# Antibody mutations at the surface of an RNA polymerase delta domain

The surface this antibody covers has two parts: a helical face with exposed aromatic and aliphatic side chains, and a neighbouring pair of strands joined by an acidic turn. It belongs to the HTH HARE-type domain of the probable DNA-directed RNA polymerase subunit delta from Limosilactobacillus reuteri subsp. reuteri.

Target sequence: LSMIEVAHAILAHHGKAMAFVDLTNEVQQYLGKSDEEIRERLAQFYTDLNVDGSFISLGDNTWGLRAW

Starting antibody Fv: VH: QVQLVQSGAEVKKPGASVKVSCKGSGYTSLDYLTHWVRQAPGQRLEWIGEILQANGFPKYNQKFKGRVTLTVDISASTAYMELSSLRSEDTAVYYCARDDILSSKQTGLDIWGQGTLVTVSS VL: DVVMTQSPLSLPVTPGEPASISCRSSQSLLHSGGFTTLNWYLQKPGQSPQLLIYGVSNRASGVPDRFSGSGSGTDFTLKISRVEAEDVGVYYCMQNFNGRYTFGQGTKVEIK

The two are predicted to dock like this:
Amino acid sequence: LSMIEVAHAILAHHGKAMAFVDLTNEVQQYLGKSDEEIRERLAQFYTDLNVDGSFISLGDNTWGLRAW
Amino acid sequence: QVQLVQSGAEVKKPGASVKVSCKGSGYTSLDYLTHWVRQAPGQRLEWIGEILQANGFPKYNQKFKGRVTLTVDISASTAYMELSSLRSEDTAVYYCARDDILSSKQTGLDIWGQGTLVTVSS
Amino acid sequence: DVVMTQSPLSLPVTPGEPASISCRSSQSLLHSGGFTTLNWYLQKPGQSPQLLIYGVSNRASGVPDRFSGSGSGTDFTLKISRVEAEDVGVYYCMQNFNGRYTFGQGTKVEIK
Repeated sequence: LSMIEVAHAILAHHGKAMAFVDLTNEVQQYLGKSDEEIRERLAQFYTDLNVDGSFISLGDNTWGLRAW
Repeated sequence: QVQLVQSGAEVKKPGASVKVSCKGSGYTSLDYLTHWVRQAPGQRLEWIGEILQANGFPKYNQKFKGRVTLTVDISASTAYMELSSLRSEDTAVYYCARDDILSSKQTGLDIWGQGTLVTVSS
Repeated sequence: DVVMTQSPLSLPVTPGEPASISCRSSQSLLHSGGFTTLNWYLQKPGQSPQLLIYGVSNRASGVPDRFSGSGSGTDFTLKISRVEAEDVGVYYCMQNFNGRYTFGQGTKVEIK
């Protein structure tokens, strides 16, 4: 599973907006990735959240699903 | 420690372009946003846009889209703002500011550059 | 865009006395999850803005506890319990609801 696919599931389950750092930590935990592996992907993950139509930035780097 | 240092003042004629630089130092990571904000004399602060330092992904205030271009030089830890088709009302101090996307405190624009005066006059 | 309206725009104060600055937004700043995206900045004479308060009420690092923020929804307040000479400058509120940043007009605090 990609980081963006896992992020979608986490937000859907959580039902509320999440700070980027908290969302990233939960994605890392689910995927079982090291800090190094996640750091290498952070910029692309942030970019994917912005360009994917399923996500919306709510301000202060806080993320939710557009469907809400 | 963490600092943003901007390029010097510019004087431009109407219709010209200006490119302001913002060099970051003291960072261990490029996972931060560089924002651009301006302040015209006697006016409120106005947000121009932001760019992710790590890969150059930009977002713009719609008011400026089409006249502003944000870029980065990743190896130099530097962000740039270029504003084209300058008018006298673009006379302002232009600031860069940092937003650390990994910060759990969600402080927003917490570190600011010293500002760059851009004067547009005929 | 969300319009931020500050009052007063000019606030002459006597050192040692309290000061209060109001900021009102044209729409609620409360997100799902309980986040409210309201910051306060101080721009001292000749300087760039500096962060004082983030998230309505949280003091930024190094900010004295005489500064406090409060409010909810559309109405927010910055208070200085005892103004000091170093507190002079222009105070701005800022919101970034939905990633779109707007600032208040500024409140100039000066010693009378």

Binder residues are marked HC for heavy chain or LC for light chain, and unmarked residues belong to the target. Numbering runs sequentially along each chain and follows no antibody scheme. All structures and effects on binding are computed predictions, and none is measured.

1. Does HC L33V/Q53E/S103A with LC G33N reduce the starting design's affinity? Yes, predicted affinity falls. LC Asn33 reaches Ala17, and the shorter HC Val33 still touches Tyr46. However, HC Leu52 leaves Tyr46 and HC Ile101 leaves Phe20, so poorer cover of these rings may outweigh the gains.

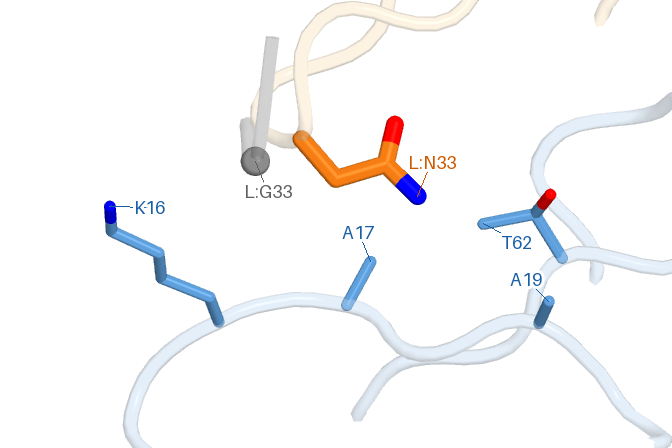
LC G33N beside Lys16, Ala17 and Thr62, with the old side chain gray, the new one orange and the target's residues blue. These views use one predicted model apiece and draw its polar contacts as dashes; the discussion ignores those that don't recur across predictions.

2. After HC K59Y/I101N/L102Y with LC H31K, does binding go down? Yes, predicted binding drops sharply. The original residues hydrogen-bond to Asn50, Asn61 and Leu58 and lie against Phe20, Leu42 and Tyr46. The variant cannot be placed reliably on the target, so there are no new contacts to explain the loss.

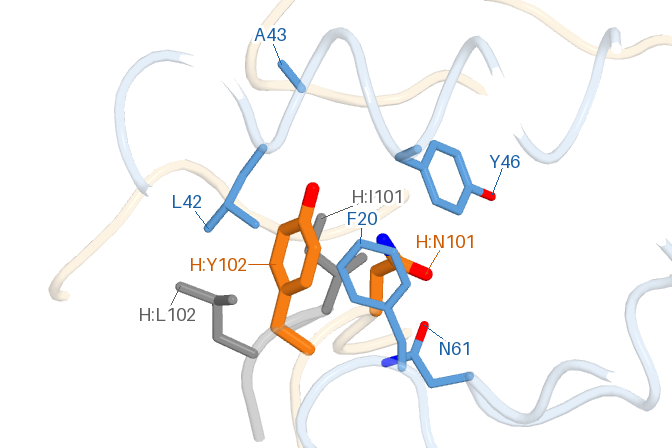
HC I101N/L102Y with Phe20, Leu42, Tyr46 and Asn61.

3. Does LC G33N/F35Y/T37S hurt binding? No, modelled binding is essentially unchanged, and the starting design stays. The hydroxyl-bearing LC Tyr35 and LC Ser37 both hydrogen-bond to Asp60, while LC Asn33 meets Ala17. The heavy chain gives up contacts with Phe20, Leu42 and Ala43, which may cancel the benefit.

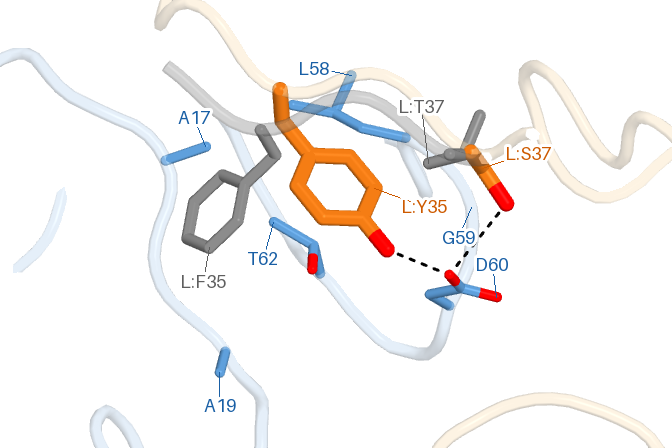
LC F35Y/T37S with Gly59, Asp60 and Thr62.

4. Does HC D31Y/I101Y with LC H31L/T37R reduce affinity? Yes, computed affinity is much lower. HC Tyr31 reaches Arg39 and LC Arg37 bonds to Thr62, but LC Leu31 cannot make histidine's hydrogen bond to the Leu58 backbone. HC Tyr101 keeps Phe20 and Tyr46 while losing packing against Asn61. These mixed changes do not single out a cause.

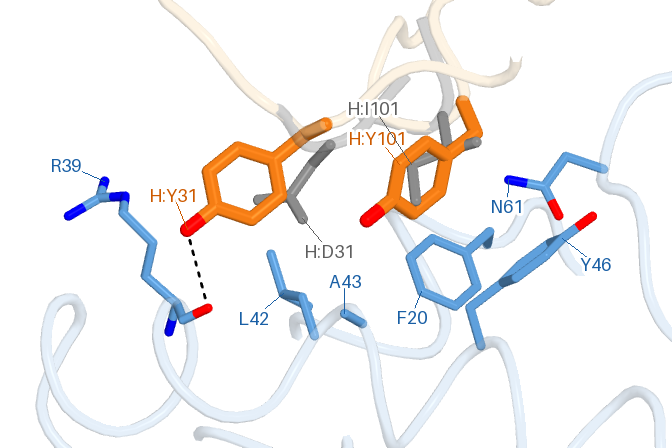
HC D31Y/I101Y with Phe20, Arg39, Leu42 and Tyr46.

5. With HC D31Y/F57L/I101D, does binding go down? Yes, it is predicted to fall steeply. HC Asp101 forms a salt bridge with Arg39 but abandons Phe20, Tyr46 and Asn61, and HC Leu57 touches Tyr46 in place of Val51. Putting a charge into a hydrophobic patch plausibly costs more than HC Tyr31 adds at Arg39 and Ala43.

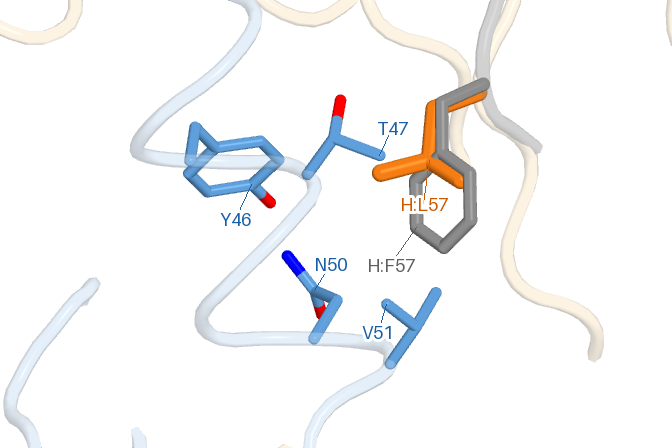
HC F57L with Tyr46, Thr47, Asn50 and Val51.

6. Does LC G33N/F35Y/T37S/N96E hurt binding? No, it helps predicted binding, and this becomes the best design so far. Only LC N96E separates it from variant 3, so glutamate makes the difference in this setting. LC Glu96 keeps the bond to the Asp60 backbone but loses the one to its side chain, which LC Tyr35, LC Ser37 and LC Asn39 now engage. LC Asn33 reaches Trp68, and LC Asn98 bonds to Arg66. This wider network may offset having two acids close together.

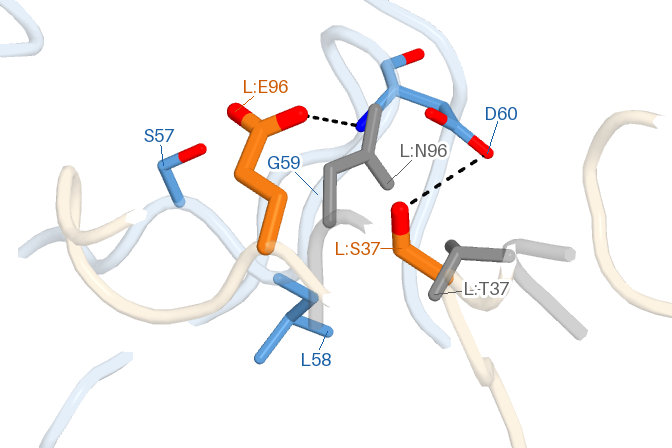
LC T37S/N96E with Ser57, Leu58, Gly59 and Asp60.

7. Does HC L52F/S103A with LC S37A reduce affinity? No, expected affinity stays about level, and variant 6 is kept. HC Phe52 covers Ala43 and Tyr46 as leucine does. LC Ala37 lacks the hydroxyl that bonds to Asp60 but rests against that residue, and new heavy-chain bonds to Ala43 and Asn61 may compensate.

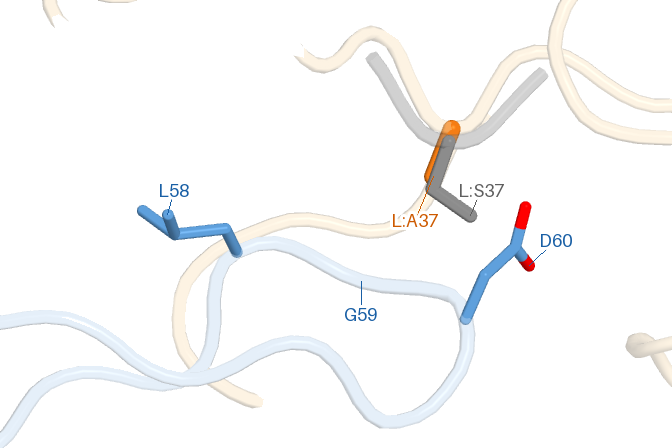
LC S37A with Leu58, Gly59 and Asp60.

8. After HC D31E/F57Y with LC G55F/N98L, does binding go down? Yes, modelled binding falls a long way. LC Leu98 cannot hydrogen-bond to Arg66, and LC Phe55 replaces a backbone bond to Asp60 with simple contact. HC Glu31 only grazes the helix, while HC Tyr57 keeps phenylalanine's partners. The lost polar bonds may contribute, though no mutation is tested alone.

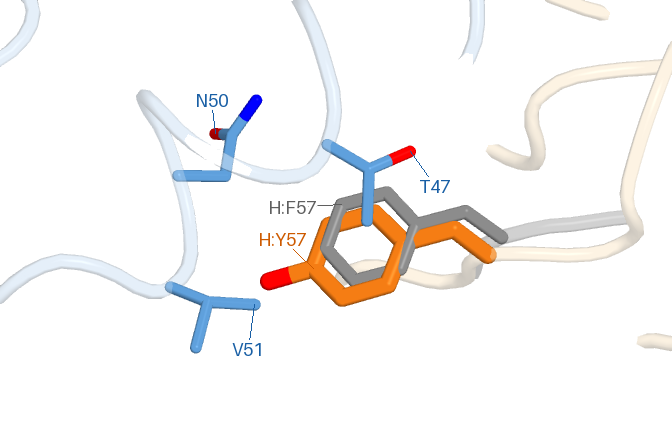
HC F57Y with Thr47, Asn50 and Val51.

9. Does HC D31Y/Q53E/S103A hurt binding? No, computed binding hardly moves, and variant 6 stays. Where aspartate touches only Leu42, HC Tyr31 also lies against Arg39 and Ala43 and bonds to the Arg39 backbone. The other mutated positions have little or no target contact. A larger footprint brings no clear gain here.

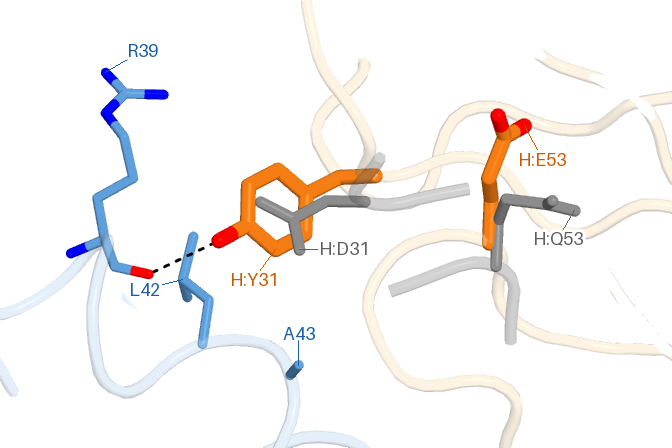
HC D31Y/Q53E with Arg39, Leu42 and Ala43.

10. Does HC S103A/Q106P with LC E96D reduce affinity? No, it raises predicted affinity slightly, and these mutations are carried forward. HC Pro106 keeps contact with Asp60 but gives up Ala19 and the bond to Thr62. LC Asp96 holds the turn as glutamate does, and HC Ala103 still just brushes Val21. The contacts do not explain the small gain.

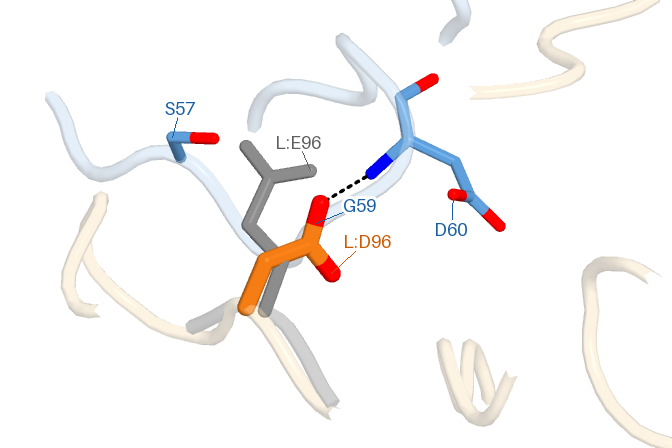
LC E96D with Ser57, Gly59 and Asp60.

11. After HC I101L/S104W with LC S37Y/N98L, does binding go down? Yes, it is predicted to fall far below variant 10. HC Leu101 keeps Phe20 and Tyr46 but loses the backbone bond to Asn61, and HC Trp104 scarcely reaches the target. LC Tyr37 bonds to Thr62 in place of Asp60, and LC Leu98 leaves Ile56. Shape may matter here as much as hydrophobicity.

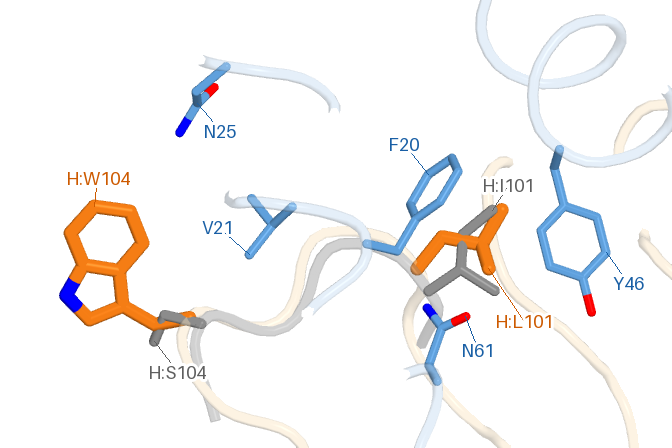
HC I101L/S104W with Phe20, Val21, Tyr46 and Asn61.

12. Does HC P106E with LC S37A/D96E/G99F hurt binding? Yes, modelled binding suffers. HC Glu106 loses proline's contact with Asp60, perhaps through charge repulsion, and LC Ala37 drops serine's hydrogen bond to it. LC Glu96 keeps the same partners. LC Phe99 gains Asn50, Ser57 and Trp63, but HC Lys59 no longer bonds to Asn50, which may reflect crowding.

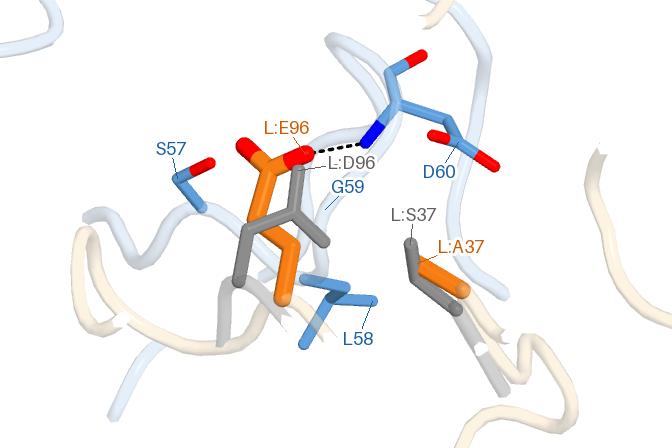
LC S37A/D96E with Ser57, Leu58, Gly59 and Asp60.

13. Does HC D31Y/P58T/D99T with LC D96E reduce affinity? No, computed affinity rises a little, making this the best design so far. HC Tyr31 adds Arg39 and Ala43, LC Glu96 keeps its hold on the turn, and LC Asn98 regains Arg66. Neither new threonine steadily touches the target. Since variant 9 has the same tyrosine without benefit, the credit stays with the combination.

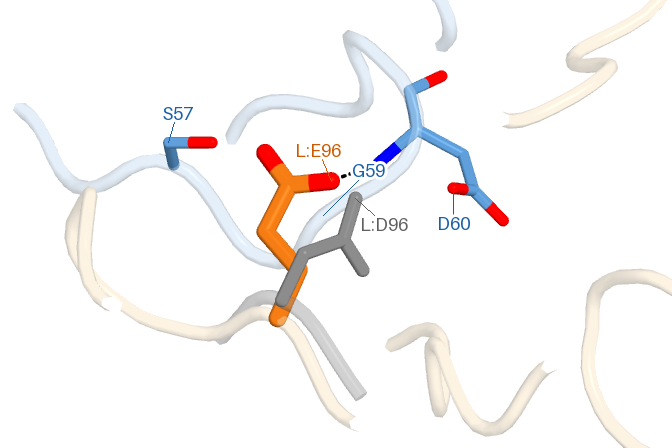
LC D96E with Ser57, Gly59 and Asp60.

14. After HC Y31G/L33M/P106H with LC N33M, does binding go down? No, predicted binding stays level, and variant 13 is kept. HC Gly31 gives up the helix, while HC Met33 stays on Tyr46. Gains elsewhere may balance this: HC His106 bonds to Thr62 and the Asp60 backbone, and LC Met33 trades Gly15 for hydrophobic Ile56 and Leu58.

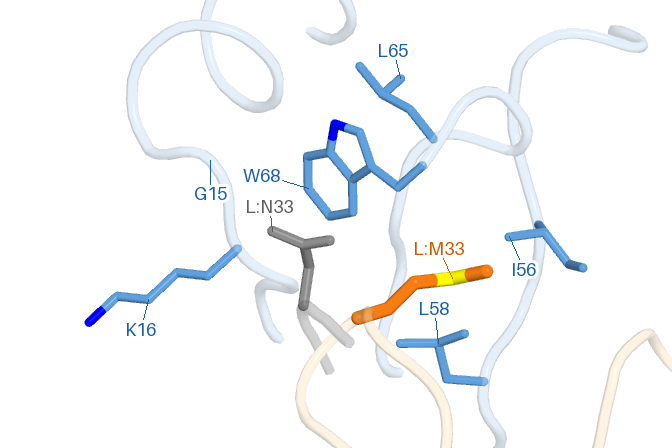
LC N33M with Gly15, Ile56, Leu58 and Trp68.

15. Does HC L52Q/A54Y/P106R hurt binding? Yes, it is expected to hurt badly. Polar HC Gln52 loses leucine's contact with Tyr46, and HC Arg106 finds no steady partner, although proline there touches acidic Asp60. HC Tyr54 meets Ala43 as HC Tyr31 leaves it. A disturbed fit along the helix is one possible cause.

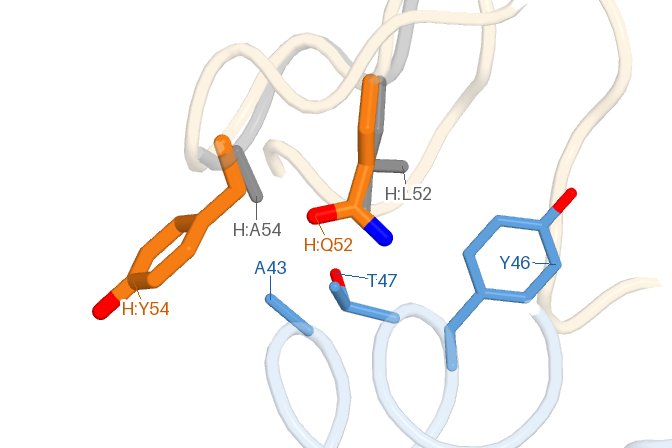
HC L52Q/A54Y with Ala43, Tyr46 and Thr47.

16. Does HC F57A/A103S with LC Y35H/E96D reduce affinity? Yes, modelled affinity is lower. Small HC Ala57 keeps Thr47 but cannot span to Asn50 and Val51, and HC Lys59 also lets go of Asn50. LC His35 bonds to the backbone of Leu58 and Gly59 in place of Asp60. Either change could matter, while the other mutations leave their contacts intact.

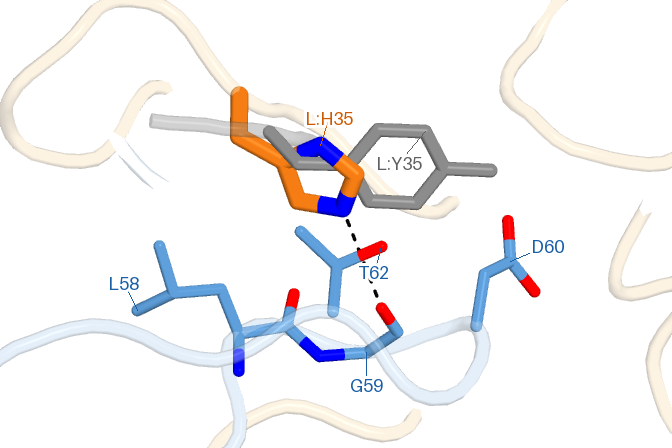
LC Y35H with Leu58, Gly59, Asp60 and Thr62.

17. After HC F57N/P106H with LC Y35F/G99T, does binding go down? Yes, computed binding drops greatly. HC Asn57 retains only Thr47, and LC Phe35 lacks the hydroxyl that bonds to Asp60. HC His106 adds Asn61, but LC Thr99 merely skims the surface. Weakening the hold on both helix and turn may account for the large loss.

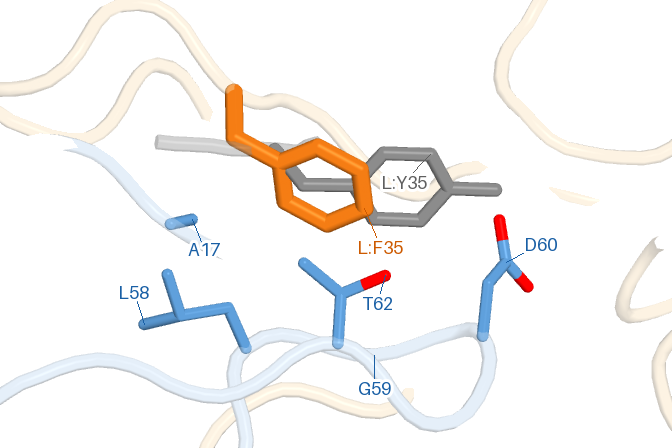
LC Y35F with Leu58, Gly59, Asp60 and Thr62.

18. Does HC Y31D/F57K/A103S with LC N33G hurt binding? Yes, it hurts predicted binding. HC Lys57 misses Asn50 and Val51, which the flat ring covers. HC Asp31 retreats to Leu42 alone, and LC Gly33 keeps its backbone bond to Ala17 but loses Gly15 and Trp68. The thinner contact at these sites probably adds up.

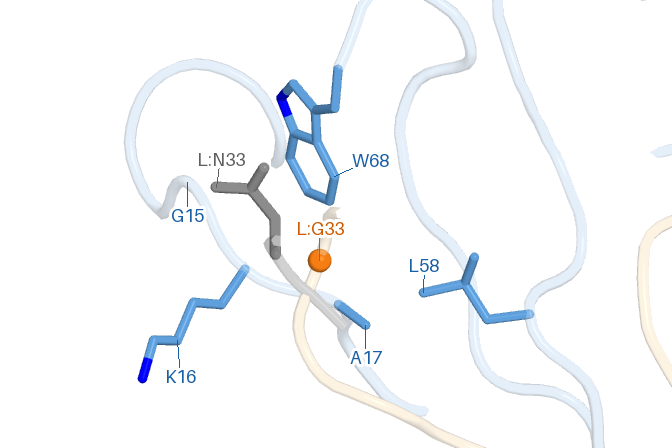
LC N33G with Gly15, Ala17 and Trp68.

19. Does HC F57P with LC S37T/E96N reduce affinity? Yes, expected affinity is far lower, and the antibody shifts on the target. HC Pro57 touches Tyr46 in place of Val51, and HC Asn55 loses Ala43 and Thr47. Both restored light-chain residues leave Gly59, and LC Asn96 bonds to the side chain of Asp60 instead of its backbone. Changes in either chain could drive the shift.

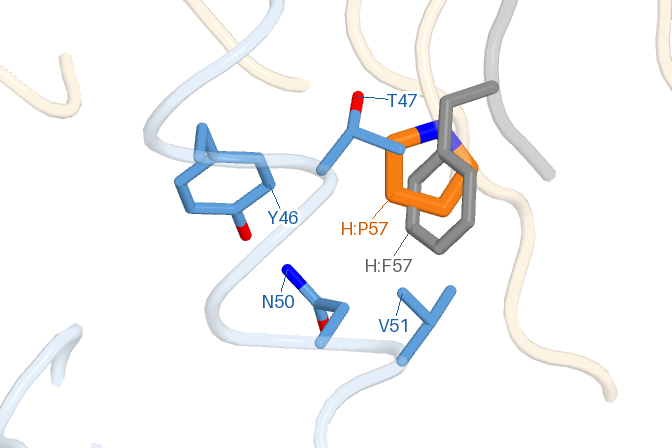
HC F57P with Tyr46, Thr47, Asn50 and Val51.

The best design overall is variant 13, which carries HC D31Y/P58T/D99T/S103A/Q106P and LC G33N/F35Y/T37S/N96E. It is predicted to bind far better than the start, and its interface is modelled with confidence.

Final design: VH: QVQLVQSGAEVKKPGASVKVSCKGSGYTSLYYLTHWVRQAPGQRLEWIGEILQANGFTKYNQKFKGRVTLTVDISASTAYMELSSLRSEDTAVYYCARTDILASKPTGLDIWGQGTLVTVSS VL: DVVMTQSPLSLPVTPGEPASISCRSSQSLLHSNGYTSLNWYLQKPGQSPQLLIYGVSNRASGVPDRFSGSGSGTDFTLKISRVEAEDVGVYYCMQEFNGRYTFGQGTKVEIK

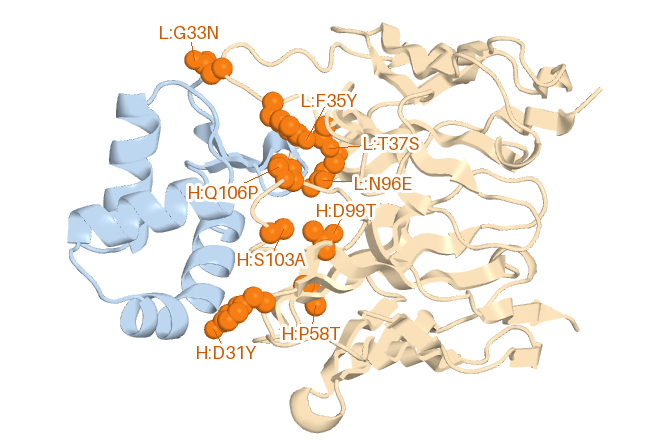
The final complex, with the target pale blue, the binder pale orange and side chains that differ from the start as orange spheres.

On the helical face, the predictions favor well-fitted hydrophobic side chains: HC Ile101 on Phe20 and Tyr46, and HC Phe57 across Thr47, Asn50 and Val51. Every variant that replaces either fares worse, even with a similar residue, although other mutations are always present. HC Leu33, HC Leu52 and HC Leu102 complete the patch, with hydrogen bonds from HC Asn55 and HC Lys59 at its edge. HC Tyr31 extends it to Arg39 but appears dispensable.

At the turn, the predictions favor neutral hydrogen-bond donors around Asp60, namely LC Tyr35, a small LC Ser37 and LC Asn39, together with an acid at LC 96. Glutamate there has the clearest support despite the nearby like charge, and aspartate also serves. LC Asn98 ties in Ile56, Ser57 and Arg66, while LC Asn33 reaches Gly15 and Trp68.

The predictions argue against bulky residues at LC 37, larger replacements for LC Gly99, leucine at LC 98 and glutamine at HC 52, though each is seen only in combination. They favor a binder that keeps its hydrophobic fit on the helices and its hydrogen bonds to the turn together.